# Minibinder variants against an anti-sigma factor antagonist

Target, an anti-sigma factor antagonist from the Terrabacteria group: MEITVNPVGEQAAVVQLRGRLDLLVANDVKQRLVKAVNEGFRLLVIDMSEVSFVDSSGLGALIGGLKAARLAGGDLRLAQPGAQALAMLELTTLNRVLRPFPNVTEALQASL

Starting binder, 70 residues: SNPRQAEIARLKKKLAPIKKKIAPHQKKVRKPVRTPTSPKSLREFAEAMEQLLKLAPQHNPIVIRLRELQ

Folding the sequences together gives this model.
């Protein structure tokens, strides 16, 4: 799993994830998301275009990041989740709170 | 086509009992994510998530295949 955080303006960042979002990396991912919020990036867009697999630990990391962002008055959004990730979001109905977007640009520009 | 539509119908029929099993747990997962939560509600969230994920191997391939066909 590779994590790249790219600032977009002063209050947003695109977080590119590459590989499997699973138990082995979930804590590292969560810690990096929380760190980004603490650095002032209240809007996090998770670019999932290169994420091949998501399990329960991975969803937990994303939820942890979402809660941190919302506590800071922002949001966490998903861009380009693959078929397996989207199925997991639908199974858990977390697609209603971890909102999936077709691309990073739309995720950055969405209100609310 | 009749074969494609027949496969969609077969998969939806297979998915229906699985959706019935997941529905109660889905309610428990959504509630704590949106509101401040107690230790008890966090435990209920974790248990509901575990039950849903036990059904992922049955649920997810069907939903993925249906998306490909539709």
């Amino acid at each position: 799993m590779e994590i790249t955080v790219n600032p977009v303006g002063e209050q947003a960042a695109v977080v590119q994830l590459r590989g499997r979002l699973d138990l082995l990396v979930a804590n590292d991912v969560k810690q990096r998301l929380v760190k980004a919020v603490n650095e002032g990036f209240r809007l996090l867009v998770i670019d999932m275009s290169e994420v091949s697999f998501v399990d329960s630990s991975g969803l937990g990391a994303l939820i942890g990041g979402l809660k941190a962002a919302r506590l800071a008055g922002g949001d966490l959004r998903l861009a380009q989740p693959g078929a397996q990730a989207l199925a997991m979001l639908e199974l858990t109905t977390l697609n209603r709170v971890l909102r999936p977007f077709p691309n990073v640009t739309e995720a950055l520009q969405a209100s609310l | 086509s009749n074969p494609r539509q027949a496969e969609i119908a077969r998969l939806k029929k297979k998915l229906a009992p699985i959706k019935k099993k997941i529905a109660p747990h889905q309610k428990k997962v959504r509630k704590p994510v949106r509101t401040p939560t107690s230790p008890k509600s966090l435990r209920e969230f974790a248990e509901a998530m575990e039950q849903l994920l036990k059904l992922a191997p049955q649920h997810n391939p069907i939903v993925i295949r249906l998306r490909e066909l539709q």

The site was mostly helical. One side, from target Ala83 to Val97, offered hydrophobic residues such as Met88, Leu91 and Leu94 among Glu90, Thr92, Thr93 and Arg96. The other ran from target Asp55 and Ser56 past Ile63 to Lys67 and Arg70. The binder met the site with two helices joined by a loop.

The structures and binding outcomes described here were all computed, and none was measured. Each variant was made from, and compared with, the best design up to that point, called the parent.

## The flanks at target Glu90 and Lys67

The first variant combined R34A, L42E, F45M and R67E. Binder Arg34 had sat near the like charge of target Arg96, Leu42 had no stable contact, and Phe45 grazed target Ile63. Binder Arg67 had rested on target Leu86 and formed a salt bridge with Glu90. Predicted affinity was about unchanged, and the parent was kept. The binder shifted on the site: its Glu42 formed a salt bridge with target Arg70, Met45 and Glu67 only brushed target Val97 and Leu91, respectively, and Ala34 had no lasting partner. The new salt bridge and the loss of a repulsion may have offset the broken bridge to Glu90.

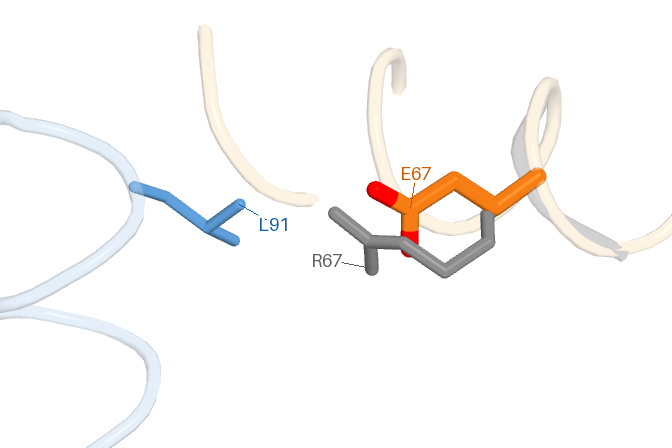
R67E near target Leu91, with the parent laid onto the new pose, the old side chain in gray, the new one in orange and the target residue in blue. Each close-up shows one of several predicted models, with close polar atoms joined by dashes; the text goes by what most predictions agree on, which may be fewer bonds.

P32F replaced a proline in the binder's first helix that had made only slight contact with target Lys67. The variant was predicted to bind more tightly and became the parent. Phe32 lay against target Ile63, and its backbone hydrogen-bonded to Lys67. The ring probably covered hydrophobic surface that proline could not reach, and removing a proline may also have eased the local helix geometry.

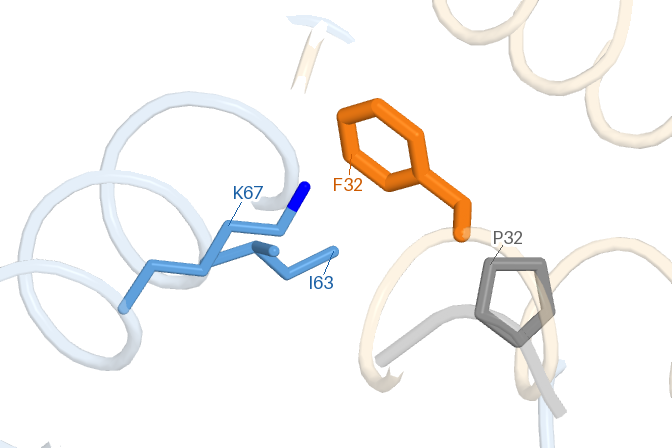
P32F beside target Ile63 and Lys67.

## The center, from target Ser56 to Leu94

A56V enlarged an alanine in the binder's second helix that had just reached target Leu91. The mutation was computed to be unfavorable and was dropped. Val56 made only glancing contact with target Met88 and Leu91, so the contacts explain little. One possibility is that valine, which is β-branched and less suited to helices than alanine, cost stability without adding useful packing.

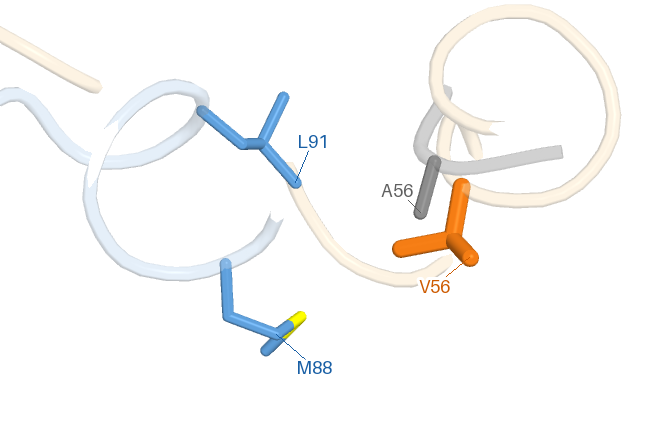
A56V with target Met88 and Leu91.

L52A and L53Q changed neighboring leucines in the same helix. Leu52 had packed against target Leu91 and Thr92, and Leu53 against target Met88. Predicted affinity increased greatly, and both mutations were carried forward. Gln53 kept the Met88 contact, reached target Asp55, and hydrogen-bonded to both the backbone and the side chain of target Ser56. Ala52 retained only light contact, while binder Met49 gained packing against target Leu59 and Leu94. An amide satisfying a polar patch is the likeliest explanation, although neither mutation was tested alone.

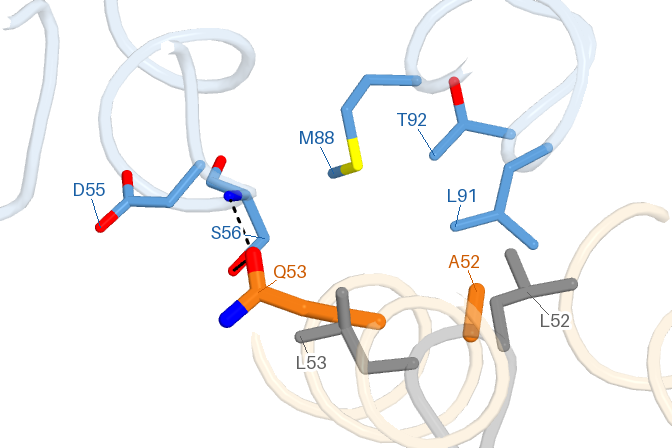
L53Q and L52A with target Asp55, Ser56, Met88, Leu91 and Thr92.

V29Y, T35R, A52F and N60D came together. Binder Val29 had rested on target Leu94, and the Thr35 backbone had hydrogen-bonded to target Lys67. Binder Ala52 had skimmed target Leu91 and Thr92, and Asn60 had touched target Ala87. This variant was predicted to bind far more weakly and was discarded. It could not be placed on the target with confidence, so its contacts are unknown. Two aromatic rings replacing small side chains may have crowded the interface, but no single mutation can be blamed.

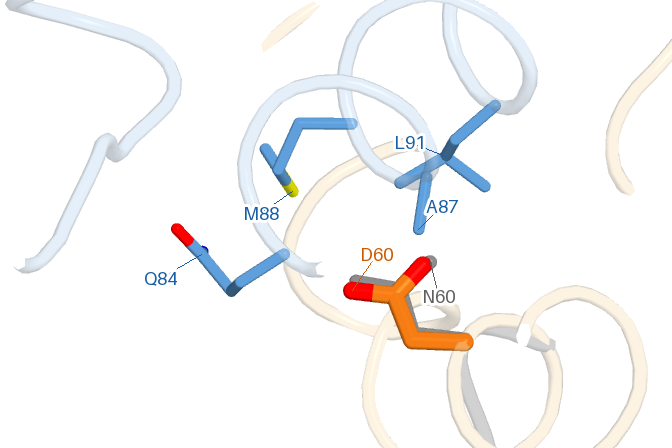
N60D near target Gln84, Ala87, Met88 and Leu91, with the variant laid onto the parent's pose.

Q26F and R30Y put two rings on the binder's first helix. Gln26 had lain along target Leu91, Thr92 and Thr93, hydrogen-bonding to the Leu91 backbone, while Arg30 had lightly touched Thr93. Predicted affinity was lower, and the parent stayed. Phe26 kept only the Thr93 contact and Tyr30 met target Val97. On the binder's other helix, Gln53 lost target Met88 and Ile64 lost target Ala87, which suggests that the added bulk disturbed how the helices sat.

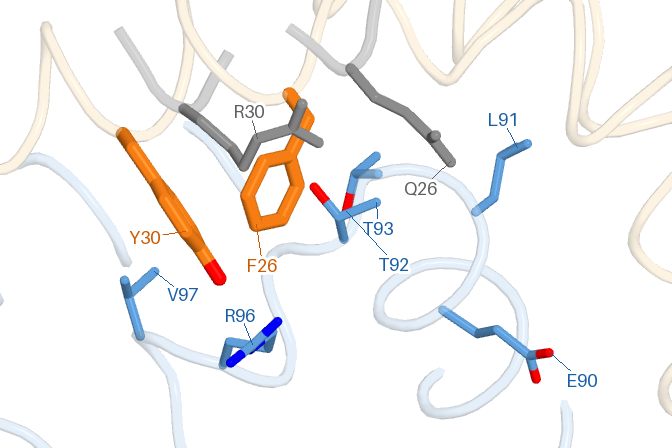
Q26F and R30Y along target Leu91, Thr92, Thr93, Arg96 and Val97.

The next variant paired V29D with E50N. Binder Val29 had packed against target Leu94, and Glu50 had grazed target Ser56. The pair was predicted to impair binding and was not kept. Asp29 still lay against Leu94, whereas Asn50 had no persistent contact. Pressing a carboxylate against a leucine strips away water without supplying a polar partner, which makes position 29 the more plausible cause.

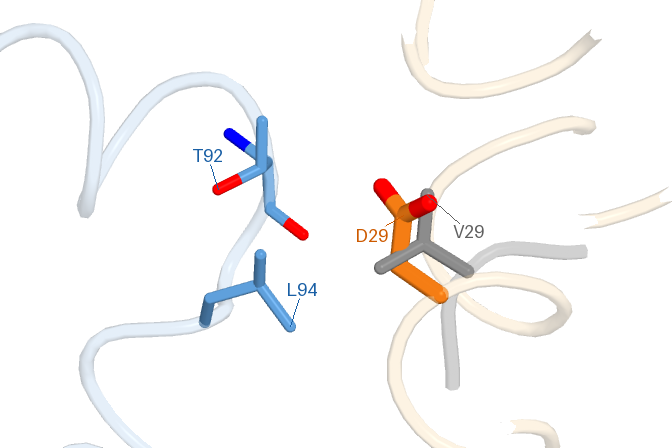
V29D beside target Thr92 and Leu94.

Q53I was tested with R67K. Binder Gln53 had contacted target Asp55, Ser56 and Met88, with two hydrogen bonds to Ser56, and Arg67 had touched target Leu86 and paired with Glu90. Predicted affinity decreased sharply, so the parent was retained. Ile53 touched only Met88, and the binder's new Lys67 kept the salt bridge but lost Leu86. Losing the Ser56 hydrogen bonds probably accounted for much of the drop, though the lysine may have contributed.

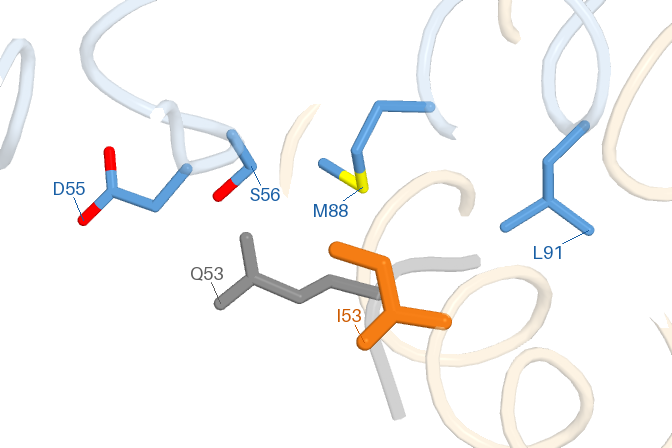
Q53I with target Asp55, Ser56, Met88 and Leu91.

T37D and Q53N altered two hydrogen-bonding residues of the binder: Thr37 in the loop, partnered with target Lys67, and Gln53, partnered with target Ser56. The combination was computed to be unfavorable and was set aside. Asp37 formed a salt bridge with Lys67. Asn53 kept both hydrogen bonds to Ser56 but no longer packed against target Asp55 or Met88. Glutamine's length may therefore matter along with its amide, although a cost from Asp37 cannot be excluded.

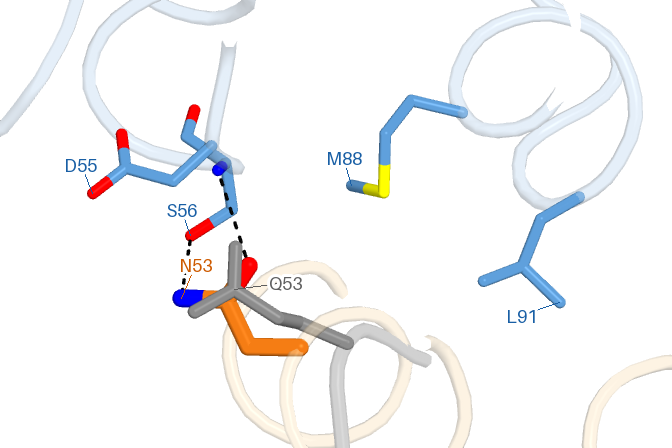
Q53N with target Asp55, Ser56, Met88 and Leu91.

E50K reversed the charge of a binder residue in marginal contact with target Ser56. Predicted affinity stayed about level, and the parent was unchanged. Lys50 touched Ser56 just as lightly, consistent with a side chain that mostly faced solvent.

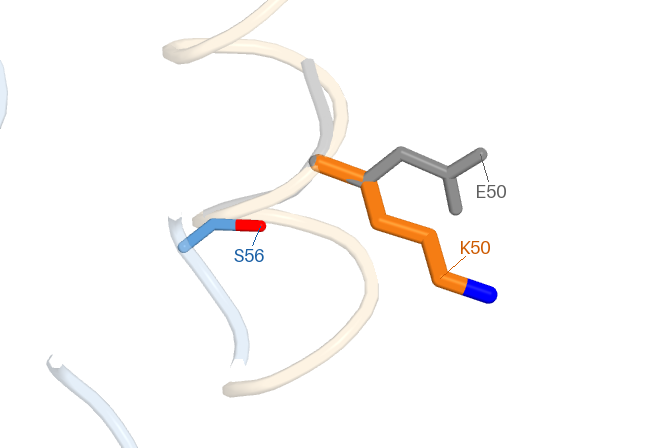
E50K near target Ser56.

Another variant joined E50K with I22A, Q26I and A52L. Binder Ile22 had packed against target Leu91, and Gln26 had spanned target Leu91 to Thr93 with a hydrogen bond to the Leu91 backbone. Binder Glu50 had brushed target Ser56, as Ala52 had target Leu91 and Thr92. The set was predicted to improve binding, and all four mutations entered the parent. Ile26 settled against Thr93 and the restored Leu52 against Thr92, while Ala22 and Lys50 made only faint contact. Binder Gln53 kept its bond to the Ser56 backbone but lost the side-chain bond and its packing on target Met88. With so many contacts lost, the gain is not easily explained. Hydrophobic cover of the two threonines may have helped.

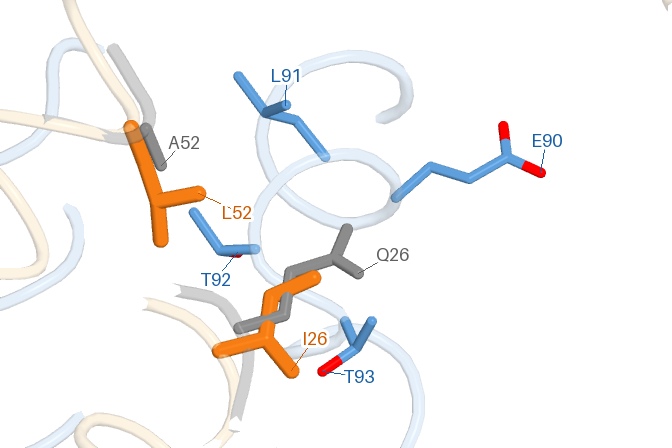
Q26I and A52L with target Glu90, Leu91, Thr92 and Thr93.

## The surfaces around target Ala87, Ile63 and Asp55

N60L replaced an asparagine in the binder's second helix that had rested on target Ala87. The variant was predicted to bind more weakly and was not taken forward. Leu60 touched more of the target, reaching Gln84, Met88 and Leu91 as well as Ala87. However, binder His59 lost target Glu90 and Val33 lost target Ile63. The leucine may have gained its contacts by nudging the rest of the binder out of place.

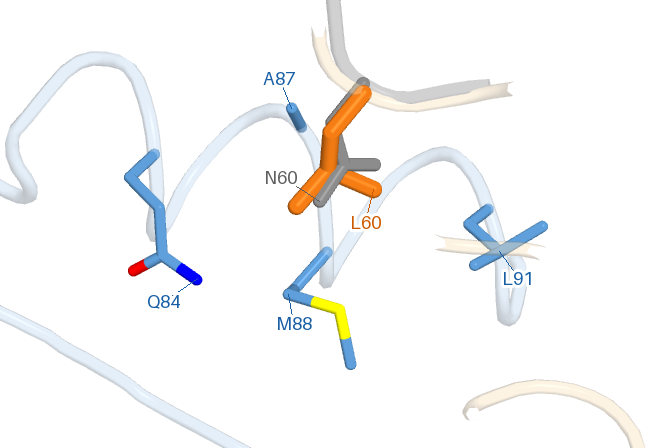
N60L among target Gln84, Ala87, Met88 and Leu91.

F32Y added a hydroxyl to binder Phe32, which had packed against target Ile63 and Lys67 and hydrogen-bonded to Lys67 through its backbone. The mutation was computed to be roughly neutral, and phenylalanine stayed. Tyr32 made the same contacts, suggesting that the ring did the work and the hydroxyl added little.

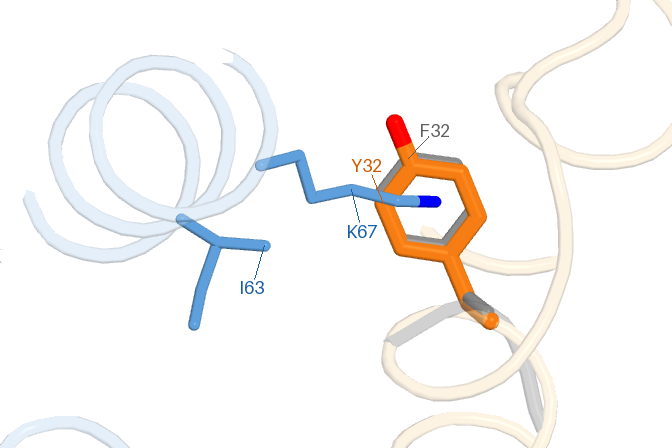
F32Y beside target Ile63 and Lys67.

V29M, P36W, L52M and Q53E were introduced together. Binder Val29 had contacted target Leu94, Pro36 had grazed target Lys67, Leu52 had met target Thr92, and Gln53 had engaged target Asp55 and Ser56. Predicted affinity was much lower, and the parent stood. Both methionines gained a packing partner, and Trp36 spread over target Ile63, Leu66 and Lys67, while binder Phe32 lost its hold on Lys67. Glu53 hydrogen-bonded to Ser56 but brought a negative charge next to Asp55. That repulsion and crowding by the tryptophan are both plausible causes.

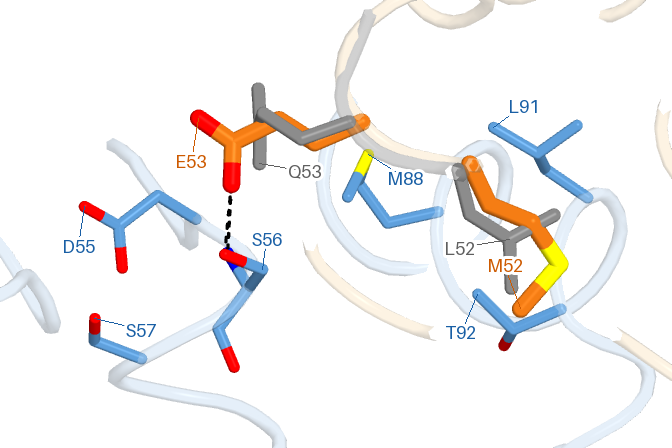
Q53E and L52M with target Asp55, Ser56, Met88, Leu91 and Thr92.

## The rim at target Thr93, Ser56, Glu90 and Gln84

R30S and H59V shortened one side chain on each binder helix. In this parent, Arg30 had hydrogen-bonded to target Thr93 while lying close to target Arg96, and His59 had packed against target Glu90 and Leu91. The pair was predicted to impair binding severely and was rejected. Ser30 made no stable contact, Val59 kept only Leu91, and binder Met49 lost target Leu59 and Leu94. The longer side chains may have held the helices in position, though their shares cannot be separated.

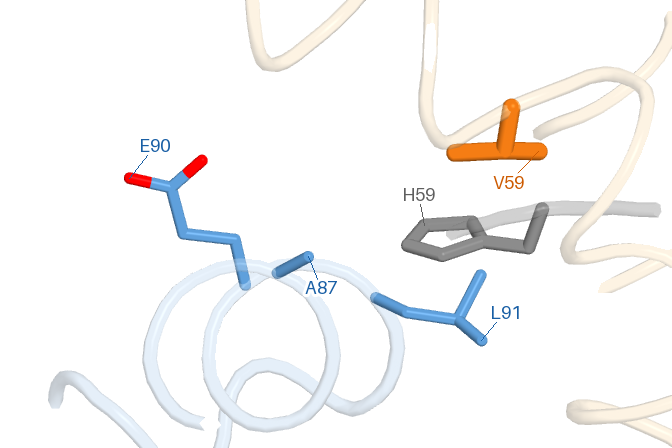
H59V with target Ala87, Glu90 and Leu91.

K50D returned a negative charge to binder position 50, where lysine had skimmed target Ser56. Predicted affinity was essentially the same, and Lys50 was retained. Asp50 made the same slight contact. Since glutamate, lysine and aspartate behaved alike, charge here appeared to matter little.

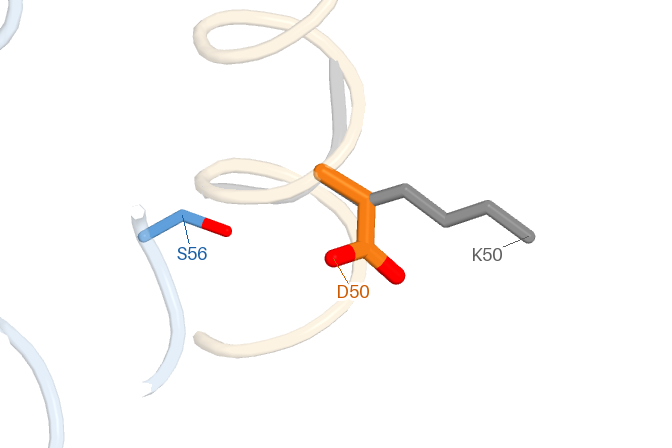
K50D near target Ser56.

A16K, P36D, V63R and R67K formed the next variant. Binder Ala16 had no regular contact, Pro36 had brushed target Lys67, and Val63 had sat on target Ala87. Binder Arg67 had held target Leu86 and Glu90. Predicted affinity decreased, and none of the mutations was kept. Arg63 took over the salt bridge to Glu90 but left Ala87, and the binder's Lys67 only grazed Leu86. Lys16 and Asp36 added no contacts. Moving the salt bridge seems to have cost packing, including that of binder His59 against Glu90.

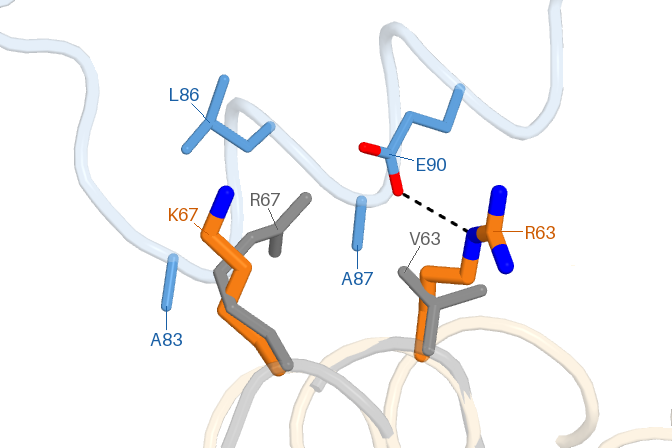
R67K and V63R with target Ala83, Leu86, Ala87 and Glu90.

T35N was combined with N60Y. The backbone of binder Thr35 had hydrogen-bonded to target Lys67, and Asn60 had touched target Ala87. The variant was predicted to bind more weakly, leaving the parent in place. Tyr60 contacted target Gln84 and Ala87, while Asn35 had no steady partner. Binder Phe32 and Val33 both lost target Ile63, and Phe32 also lost its hydrogen bond to Lys67. A rearranged loop, extra bulk at position 60, or both could be responsible.

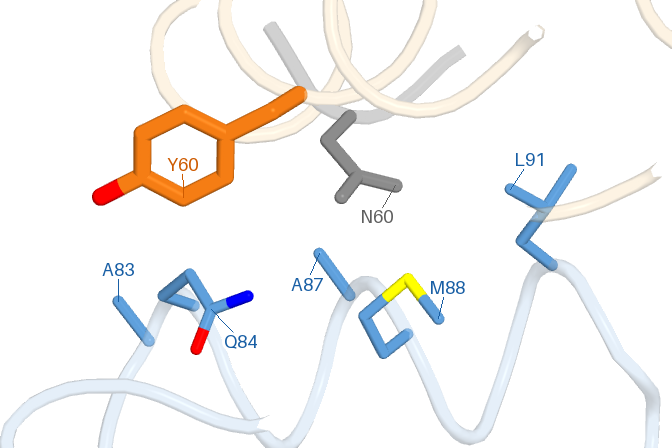
N60Y among target Ala83, Gln84, Ala87, Met88 and Leu91.

## The whole interface

The best design overall: SNPRQAEIARLKKKLAPIKKKAAPHIKKVRKFVRTPTSPKSLREFAEAMKQLQKLAPQHNPIVIRLRELQ

It differed from the start by I22A, Q26I, P32F, E50K and L53Q, with position 52 back at leucine. Its predicted affinity was far higher than that of the starting binder, and its interface was modelled with confidence.

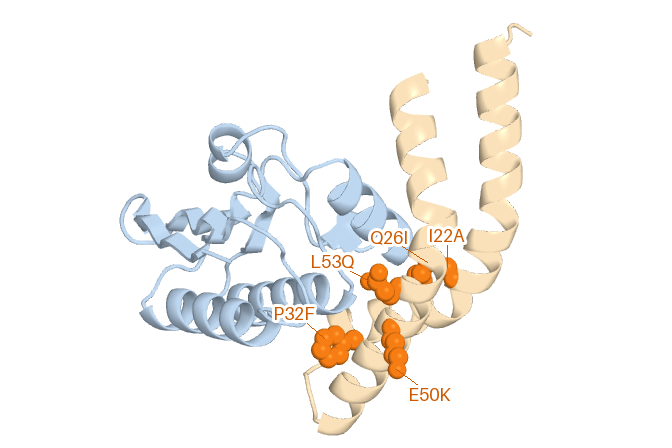
The final complex, with the target in pale blue, the binder in pale orange and the side chains that differ from the start as orange spheres.

The predictions favored a hydrophobic center with well-placed polar contacts around it. Binder Ile26, Val29, Val33, Phe45, Met49 and Leu52 covered the target surface between Leu59 and Ile63 on one side and Thr92 to Val97 on the other. The clearest single gain came from an aromatic ring at binder position 32, against target Ile63, where phenylalanine and tyrosine served about equally. Glutamine was favored at binder position 53, apparently for being uncharged, able to hydrogen-bond to target Ser56 and long enough to reach Asp55.

At the rim, the predictions favored keeping binder Arg30 on target Thr93, His59 on target Glu90 and Leu91, and Arg67 on target Leu86 and Glu90, although the last was lost without net cost in one shifted pose. Binder Asn60, Val63 and Ile64 covered target Ala87, and the loop's Thr35 and Thr37 hydrogen-bonded to target Lys67. Binder position 50 accepted either charge.

Single mutations argued against valine at binder position 56 and leucine at 60. Combined mutations argued, less directly, against acidic residues at 29 or 53, isoleucine or asparagine at 53, short side chains at 30 and 59, and aromatic rings at 26, 29, 30, 36, 52 or 60. Larger side chains that added local contacts while displacing others generally came with lower predicted affinity.